The target was ACR COG1399, from Eubacteriales.

Target sequence: MNINLYDVLTVVGKEMSIETSLEQLQEDFQGEQLVLNSKEPFCVTLKCLEKNVVQIQCNLTIEAKRSCSRCLDDVMCEYPLTICRTVNVEKKEAYTDDASETDEICYIEDCTLDIDRLVLDELFTIIPMNVLCKEDCKGICKVCGTNLNKSTCNCDQTVPDPRMAVFSDIFNQFKEV

Starting binder sequence: SHMSPVQRLRRMERARAIYPILFAIMLRELIKKLGKKPSPKELENLQKKTFRKLYRIMPYIPV

Co-folded model of the target and the binder:
Amino acid sequence: MNINLYDVLTVVGKEMSIETSLEQLQEDFQGEQLVLNSKEPFCVTLKCLEKNVVQIQCNLTIEAKRSCSRCLDDVMCEYPLTICRTVNVEKKEAYTDDASETDEICYIEDCTLDIDRLVLDELFTIIPMNVLCKEDCKGICKVCGTNLNKSTCNCDQTVPDPRMAVFSDIFNQFKEV
Amino acid sequence: SHMSPVQRLRRMERARAIYPILFAIMLRELIKKLGKKPSPKELENLQKKTFRKLYRIMPYIPV
Repeated sequence: MNINLYDVLTVVGKEMSIETSLEQLQEDFQGEQLVLNSKEPFCVTLKCLEKNVVQIQCNLTIEAKRSCSRCLDDVMCEYPLTICRTVNVEKKEAYTDDASETDEICYIEDCTLDIDRLVLDELFTIIPMNVLCKEDCKGICKVCGTNLNKSTCNCDQTVPDPRMAVFSDIFNQFKEV
Repeated sequence: SHMSPVQRLRRMERARAIYPILFAIMLRELIKKLGKKPSPKELENLQKKTFRKLYRIMPYIPV
């Protein structure tokens, strides 16, 4: 959902609230495909603090369909979010807690707030990298992809992992940045 | 048209392997910029910046 910020920015101290929801948002999180929904509708509160400066507040719970880190089966997760951001709409920067530094933002363009991008920007700083469908998950066969919790295969598990060569190349790329 | 289960798992495992390396590089640069040990808040902000950077580069990392 996109919210035009022009009206809230017309008068210092102006405040507005908008009810919205997040429905079936599909995102790639660090190689994992996520399906995201808000558990219930939520309010976004906007307040003009000074010229070109708006405070953005919302509280929501995200329901995430994730992939088990071992077997890739669906795992349903819930993530409560508390978002409070103070942004300069002209500069497209958010003030840090110190108020002395700013961070470039991805959720405001052309005086328009993208709620989906705002929520993703917060969500991706708090969700765990790994989730499991169960504590003793057997995972998938790394040769054929068989889910070993559900069946078996005759694959030779001693086959070397070709990822080690690519992993070295990735490391060298970061040295040169 | 999507990745196989093995390719999907490998991609997820690569992201987990890259994060600590990227964080260490960014931490070294932050210490150089500050000239001193970062505060707990500065480290928290660095963790968030590292996640955002990893998110932006992951589409370009080979499977």

All structures and binding effects described here were computed, not measured.

## Mutant 1: N45R

Asn45, in the binder's second helix, had no steady contact with the target. Following N45R, the binder was predicted to bind about as strongly as before. Arg45 packed on target Thr96 and formed salt bridges with Glu101 and Asp103, but binder Glu13 lost its bridge to Arg163, perhaps offsetting the gain. The starting sequence remained the working design.

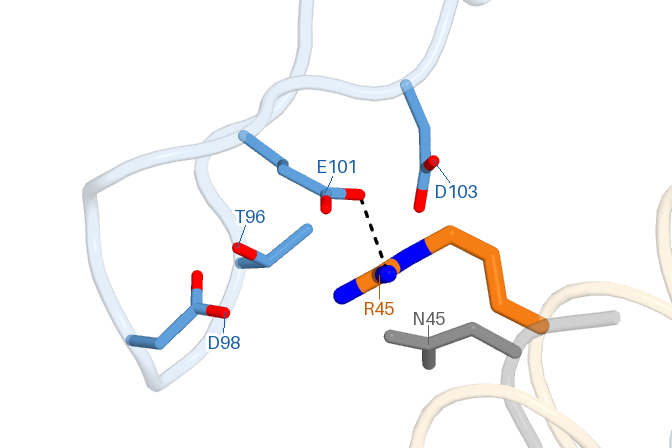
N45R near target Thr96, Glu101 and Asp103, with the old side chain gray, the new one orange and target residues blue. Each close-up shows one of several predicted models, with close polar atoms joined by dashes; some don't hold up in repeat predictions, and the text doesn't count them.

## Mutant 2: V6L and F51K

Val6, in the first helix, touched target Lys142, while Phe51, in the second, lay against Met129. Against the working design, this variant roughly tied on predicted affinity and was set aside. Leu6 additionally reached target Ile140, and Lys51 shifted to Thr125. Elsewhere, binder Lys33 gained a salt bridge and Glu13 lost one, so the changes may have balanced.

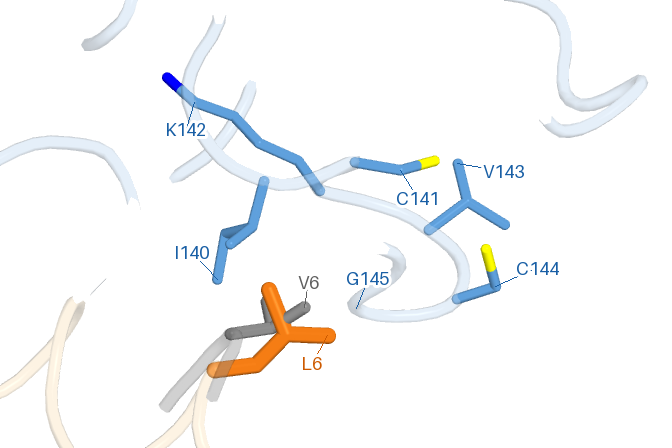
V6L beside target Ile140, Lys142 and Gly145.

## Mutant 3: V6L

Here only Val6, the neighbor of target Lys142, was replaced. The change decreased the binder's predicted affinity and was dropped. Leu6 touched target Ile140, Lys142 and Gly145, so the broader contact offered no explanation for the decline.

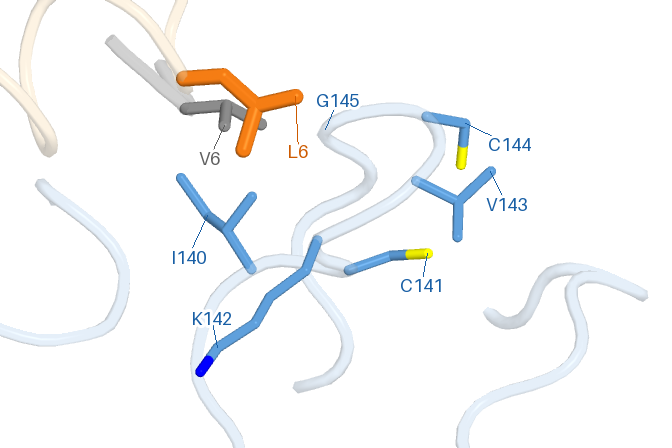
V6L with the target segment from Ile140 to Gly145.

## Mutant 4: E13I, I21L and L54K

In the first helix, Glu13 formed salt bridges with target Lys142 and Arg163, and Ile21 touched Phe171. In the second, Leu54 met Gln30. Following these substitutions, computed binding was about as strong as before, and none was kept. Ile13 retained only packing on Arg163, while Leu21 and Lys54 kept the same partners. New hydrogen bonds from binder Arg16 to Ser69 and the Gln30 backbone may have compensated for the lost bridges.

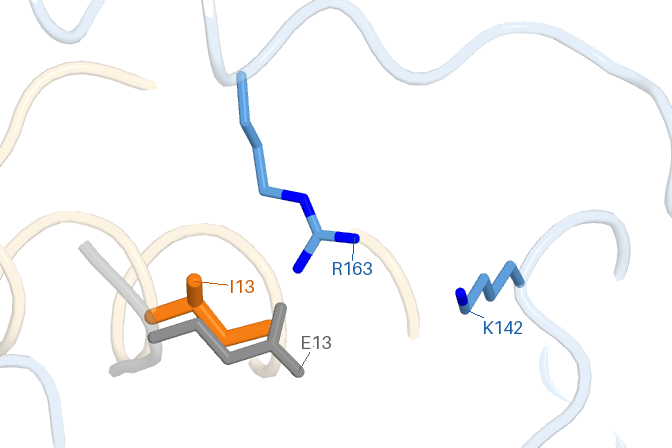
E13I beside target Lys142 and Arg163.

## Mutant 5: A15I

Ala15, in the first helix, rested against target Gln30. Against the working design, the A15I variant won on predicted affinity and took its place. Ile15 still touched Gln30, while binder Arg16 gained a hydrogen bond to that residue's backbone and Met58 reached Asp28. The larger, branched side chain probably fitted this target loop more snugly.

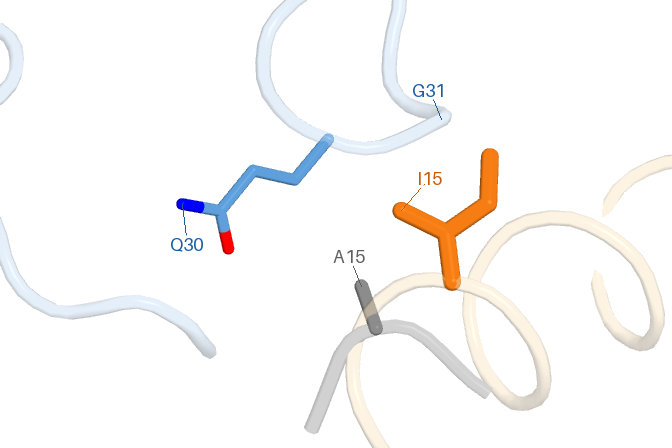
A15I beside target Gln30 and Gly31.

## Mutant 6: R16Y, K48I and F51H

Arg16, in the first helix, hydrogen-bonded to target Asn130 and the backbones of Phe29, Gln30 and Met129, and paired with Glu32 despite nearby Arg66. In the second helix, Lys48 touched Thr125 and Phe51 now met Gln30. These changes greatly decreased predicted affinity and were discarded. The complex could not be modelled reliably. Losing the arginine's network was a plausible cause, though not separable from the other substitutions.

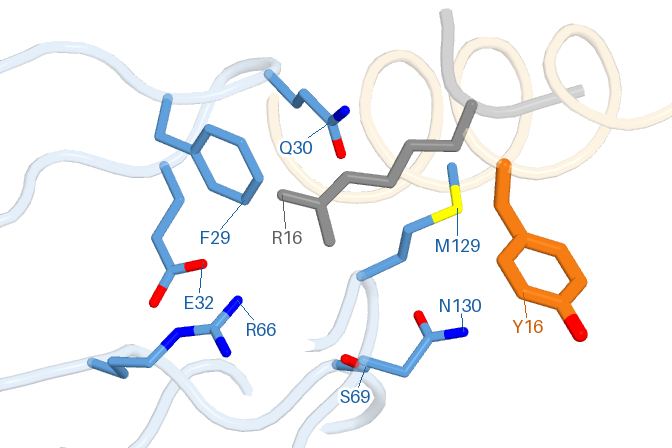
R16Y among target Phe29, Gln30, Glu32, Met129 and Asn130.

## Mutant 7: V6L, F51L and P62N

Binder Val6 contacted target Lys142, Phe51 contacted Gln30, and Pro62, in the terminal loop, contacted Gln173. Following these substitutions, the binder was predicted to bind more strongly, and it became the working design. Leu6 stayed on Lys142, Leu51 moved to Thr125, and Asn62 had no stable partner. Binder Arg10 gained a hydrogen bond to the Lys142 backbone, and Arg52 packed on Asp121 and Thr125. Both helices may have settled better, but no single substitution could be credited.

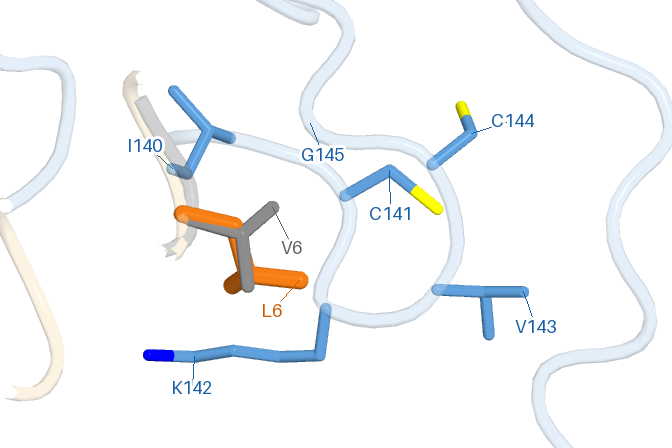
V6L near target Ile140, Cys141 and Lys142.

## Mutant 8: R16H and Y19I

Binder Arg16 held its polar network around target Gln30 and Asn130, and Tyr19, a helical turn away, lay on Met129. Against the working design, this variant lost on computed affinity and was not kept. His16 merely touched Met129, and Ile19 only grazed the target. Both shorter side chains probably lacked the necessary reach.

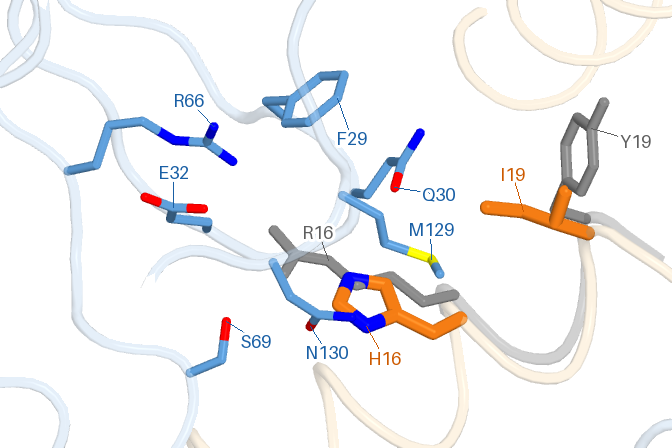
R16H and Y19I near target Gln30, Glu32, Met129 and Asn130.

## Mutant 9: P5K

Pro5, early in the first helix, brushed target Leu72 and Ile140. The P5K change left predicted affinity essentially unaltered and was not adopted. Lys5 packed on Leu72 and paired with Asp73. Such a peripheral salt bridge may add little because it competes with water.

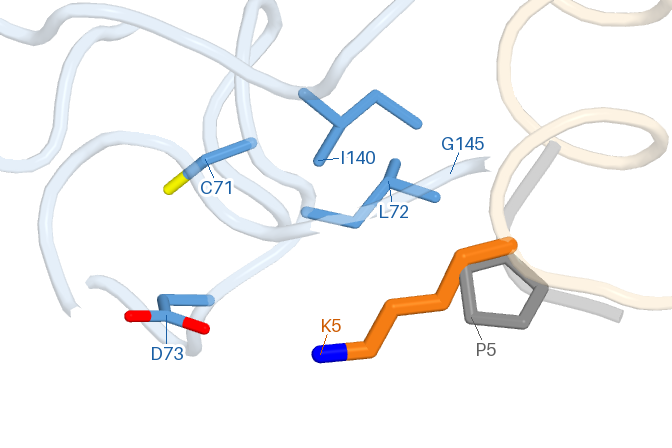
P5K beside target Leu72, Asp73 and Ile140.

## Mutant 10: L6Y, E13I and R52H

Binder Leu6 touched target Lys142, and Glu13 formed a salt bridge with it. Arg52, in the second helix, paired with Asp121 and touched Thr125, close to the like charge of Arg85. Following these substitutions, predicted binding was far weaker, and they were abandoned. No dependable binding arrangement emerged. E13I had been tolerated in mutant 4, which suggested a problem with bulky Tyr6, the loss of Arg52 or the combination.

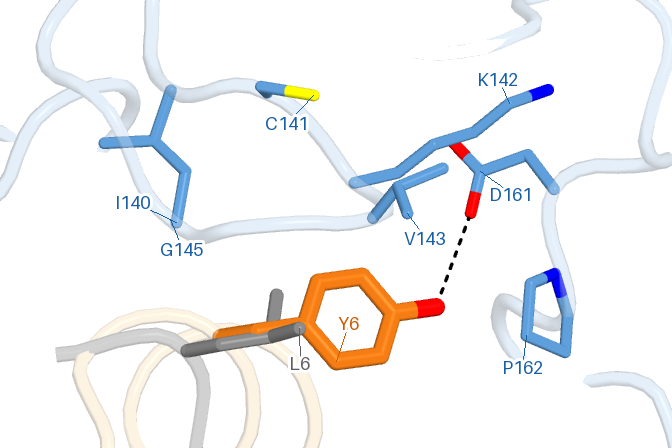
L6Y near target Ile140, Lys142 and Pro162.

## Mutant 11: K33R and Y55F

Lys33, in the first helix, only skimmed target Glu101. Tyr55, in the second, hydrogen-bonded to Glu27 and packed on Phe124. Against the working design, the variant lost on predicted affinity and was dropped. Arg33 made no lasting contact, while Phe55 kept Phe124 but lacked the hydroxyl that had bonded to Glu27. That missing bond was a plausible, though untested, cause.

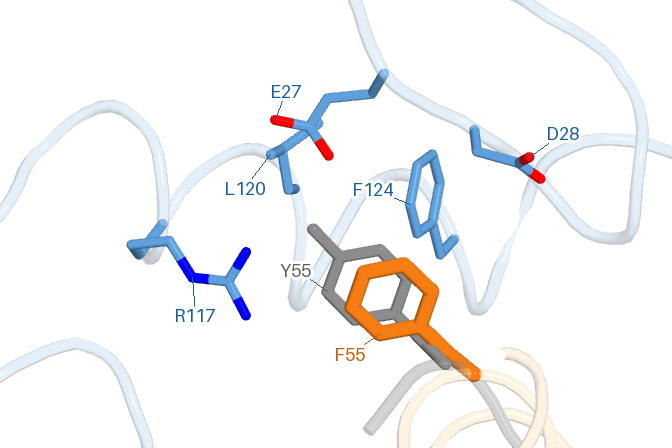
Y55F beside target Glu27 and Phe124.

## Mutant 12: Q47K, L51K and Y60F

In the second helix, Leu51 touched target Thr125, while Gln47 and Tyr60 had no steady partners. These changes decreased the binder's modelled affinity and were not retained. Lys51 still met Thr125, the other two remained unengaged, and binder Arg56 gained a bridge to Asp121. The contacts did not clearly explain the loss.

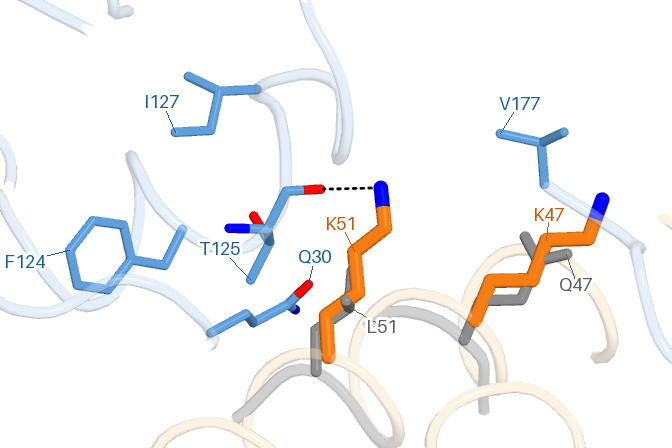
L51K and Q47K near target Gln30, Phe124 and Thr125.

## Mutant 13: R16D

Binder Arg16 linked the target's Phe29–Glu32 stretch to Met129 and Asn130. Following R16D, the binder was predicted to bind far more weakly, and the working design stood. No trustworthy complex was obtained. This single substitution showed the position's importance: short, negative aspartate presumably could not donate the hydrogen bonds and would repel Glu32.

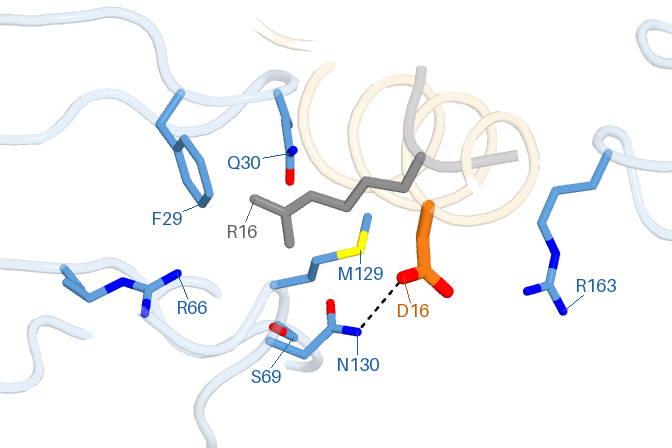
R16D among target Phe29, Gln30, Met129 and Asn130.

## Mutant 14: I15M

Binder Ile15 sat against target Gln30. Compared with the working design, the I15M variant lost on predicted affinity and was set aside. Met15 reached Gly31 as well, while neighboring Arg16 gave up its bond to the Phe29 backbone and gained one to Ser69. Flexible methionine may have supported the arginine's placement less well.

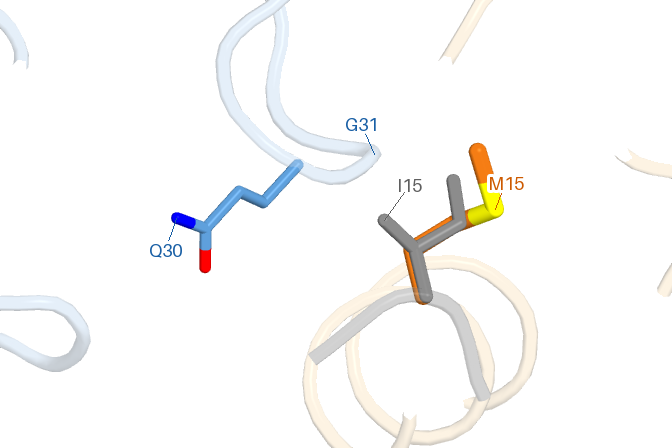
I15M beside target Gln30 and Gly31.

## Mutant 15: M12K and R16L

Met12, in the first helix, packed on target Gly31, Glu32 and Leu72, next to the network of binder Arg16. These changes sharply decreased predicted affinity and were discarded. Lys12 bonded to Glu32 and Ser69 but lay near positive Arg66, and Leu16 only touched Met129. Lysine apparently could not make up for the lost arginine bonds and methionine packing.

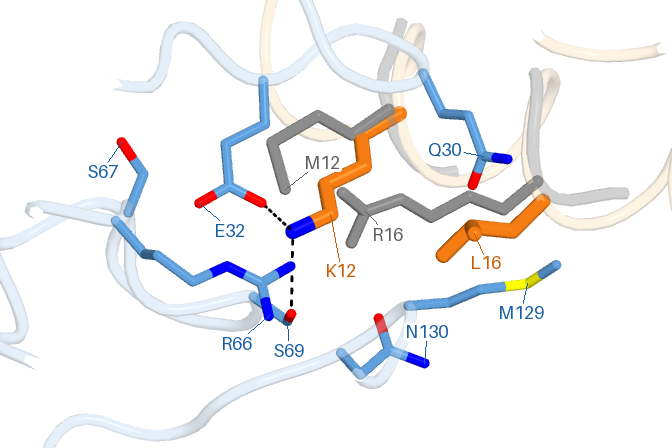
R16L and M12K near target Glu32, Arg66, Ser69 and Met129.

## Mutant 16: L6V, I15M and L51K

Binder Leu6, Ile15 and Leu51 touched target Lys142, Gln30 and Thr125, respectively. Following these substitutions, computed binding was weaker, and none was kept. The replacements held those partners, with Met15 adding Gly31 and Lys51 bonding to the Thr125 backbone. However, binder Arg10 lost its bond to the Lys142 backbone, and Arg16 lost those to Phe29 and Gln30. The disturbance of Arg16 echoed I15M alone, suggesting that methionine contributed.

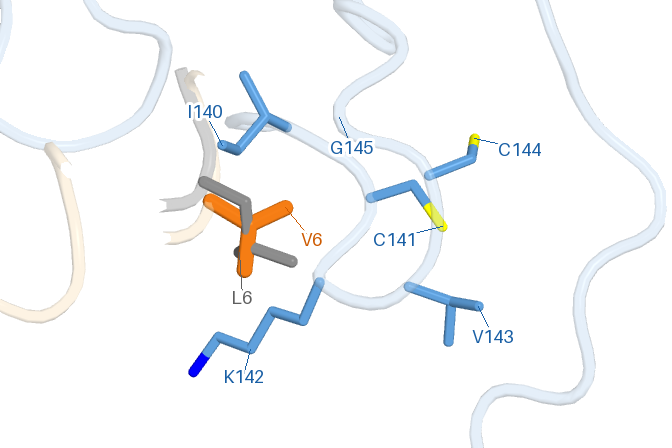
L6V near target Ile140, Lys142 and Val143.

## Mutant 17: N45R and Y55R

Binder Asn45 had no steady partner, while Tyr55 bonded to target Glu27 and lay on Phe124. Against the working design, this variant won on predicted affinity and was carried forward. Arg45 touched Thr96 and paired with Glu101 and Asp103. Arg55 kept Phe124 and formed a salt bridge with Glu27, although binder Arg11 lost its bridge to Asp28. Added positive charge probably suited these acidic patches. N45R alone had tied in an earlier background, so the individual contributions remained uncertain.

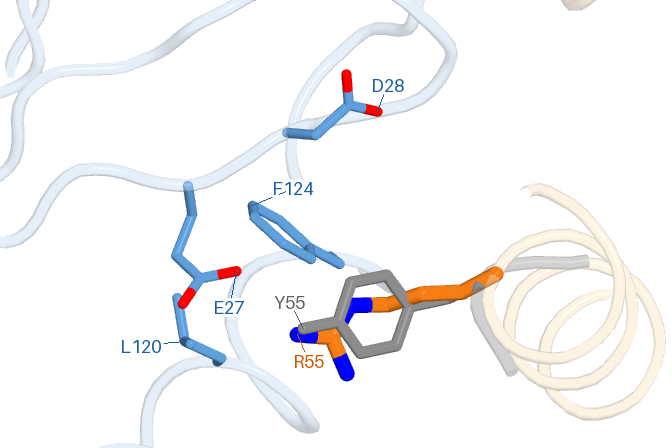
Y55R beside target Glu27, Asp28 and Phe124.

## Mutant 18: L51D

Binder Leu51 packed against target Thr125. The L51D change greatly decreased predicted affinity and was rejected. Asp51 hydrogen-bonded to Gln30 instead, while binder Met12 lost Leu72 and Lys33 lost a bridge to Glu101. A short, negative side chain probably paid heavily for shedding water where longer ones had packed.

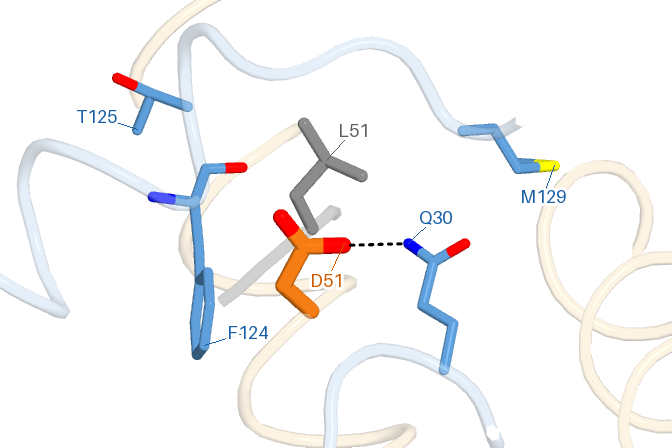
L51D among target Gln30, Phe124, Thr125 and Met129.

## Mutant 19: R8N

Arg8, in the first helix, lay against target Leu72. Following R8N, the binder was predicted to bind about as strongly as before, so the working design was retained. Asn8 scarcely reached Leu72, and binder Arg55 lost its bridge to Glu27. Neither contact appeared essential by itself.

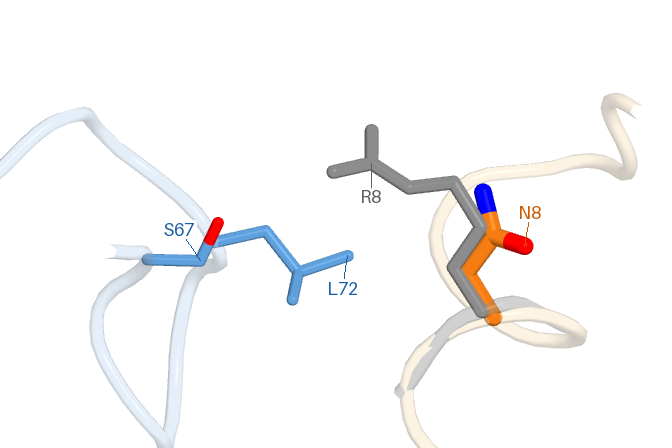
R8N near target Ser67 and Leu72.

## The final design

Mutant 17 was the best overall, with far stronger predicted binding than the start and a confidently modelled interface. It carried V6L, A15I, N45R, F51L, Y55R and P62N.

Final binder sequence: SHMSPLQRLRRMERIRAIYPILFAIMLRELIKKLGKKPSPKELERLQKKTLRKLRRIMPYINV

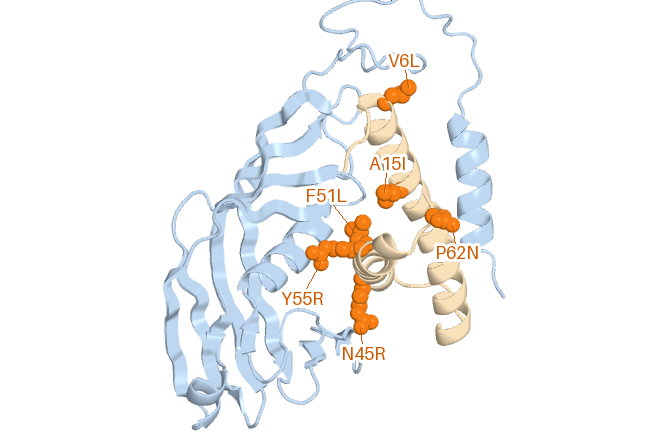
The final complex, with the target pale blue, the binder pale orange and side chains differing from the start as orange spheres.

The predictions most clearly favored arginine at binder position 16, bonding to target Glu32, Asn130 and nearby backbone groups. Every mutant that replaced it fared worse. Beside it, isoleucine at 15 suited target Gln30 better than alanine or methionine. Nonpolar Leu9 and Met12 packed on target Leu72, and Ala17, Ile21 and Ile25 met Phe167 or Phe174, though these contacts were not tested individually.

Along the second helix, the predictions favored leucine at 51 against target Thr125, together with long, positive side chains facing acidic residues: Arg45 at Glu101 and Asp103, Arg52 at Asp121, and Arg55 at Glu27 and Phe124. Most of that support came from combined substitutions. Positions 5 and 8 tolerated change, while leucine at 6 appeared in an improvement only alongside other substitutions. The clearest things to avoid were aspartate at 16 or 51 and any loss of the Arg16 network.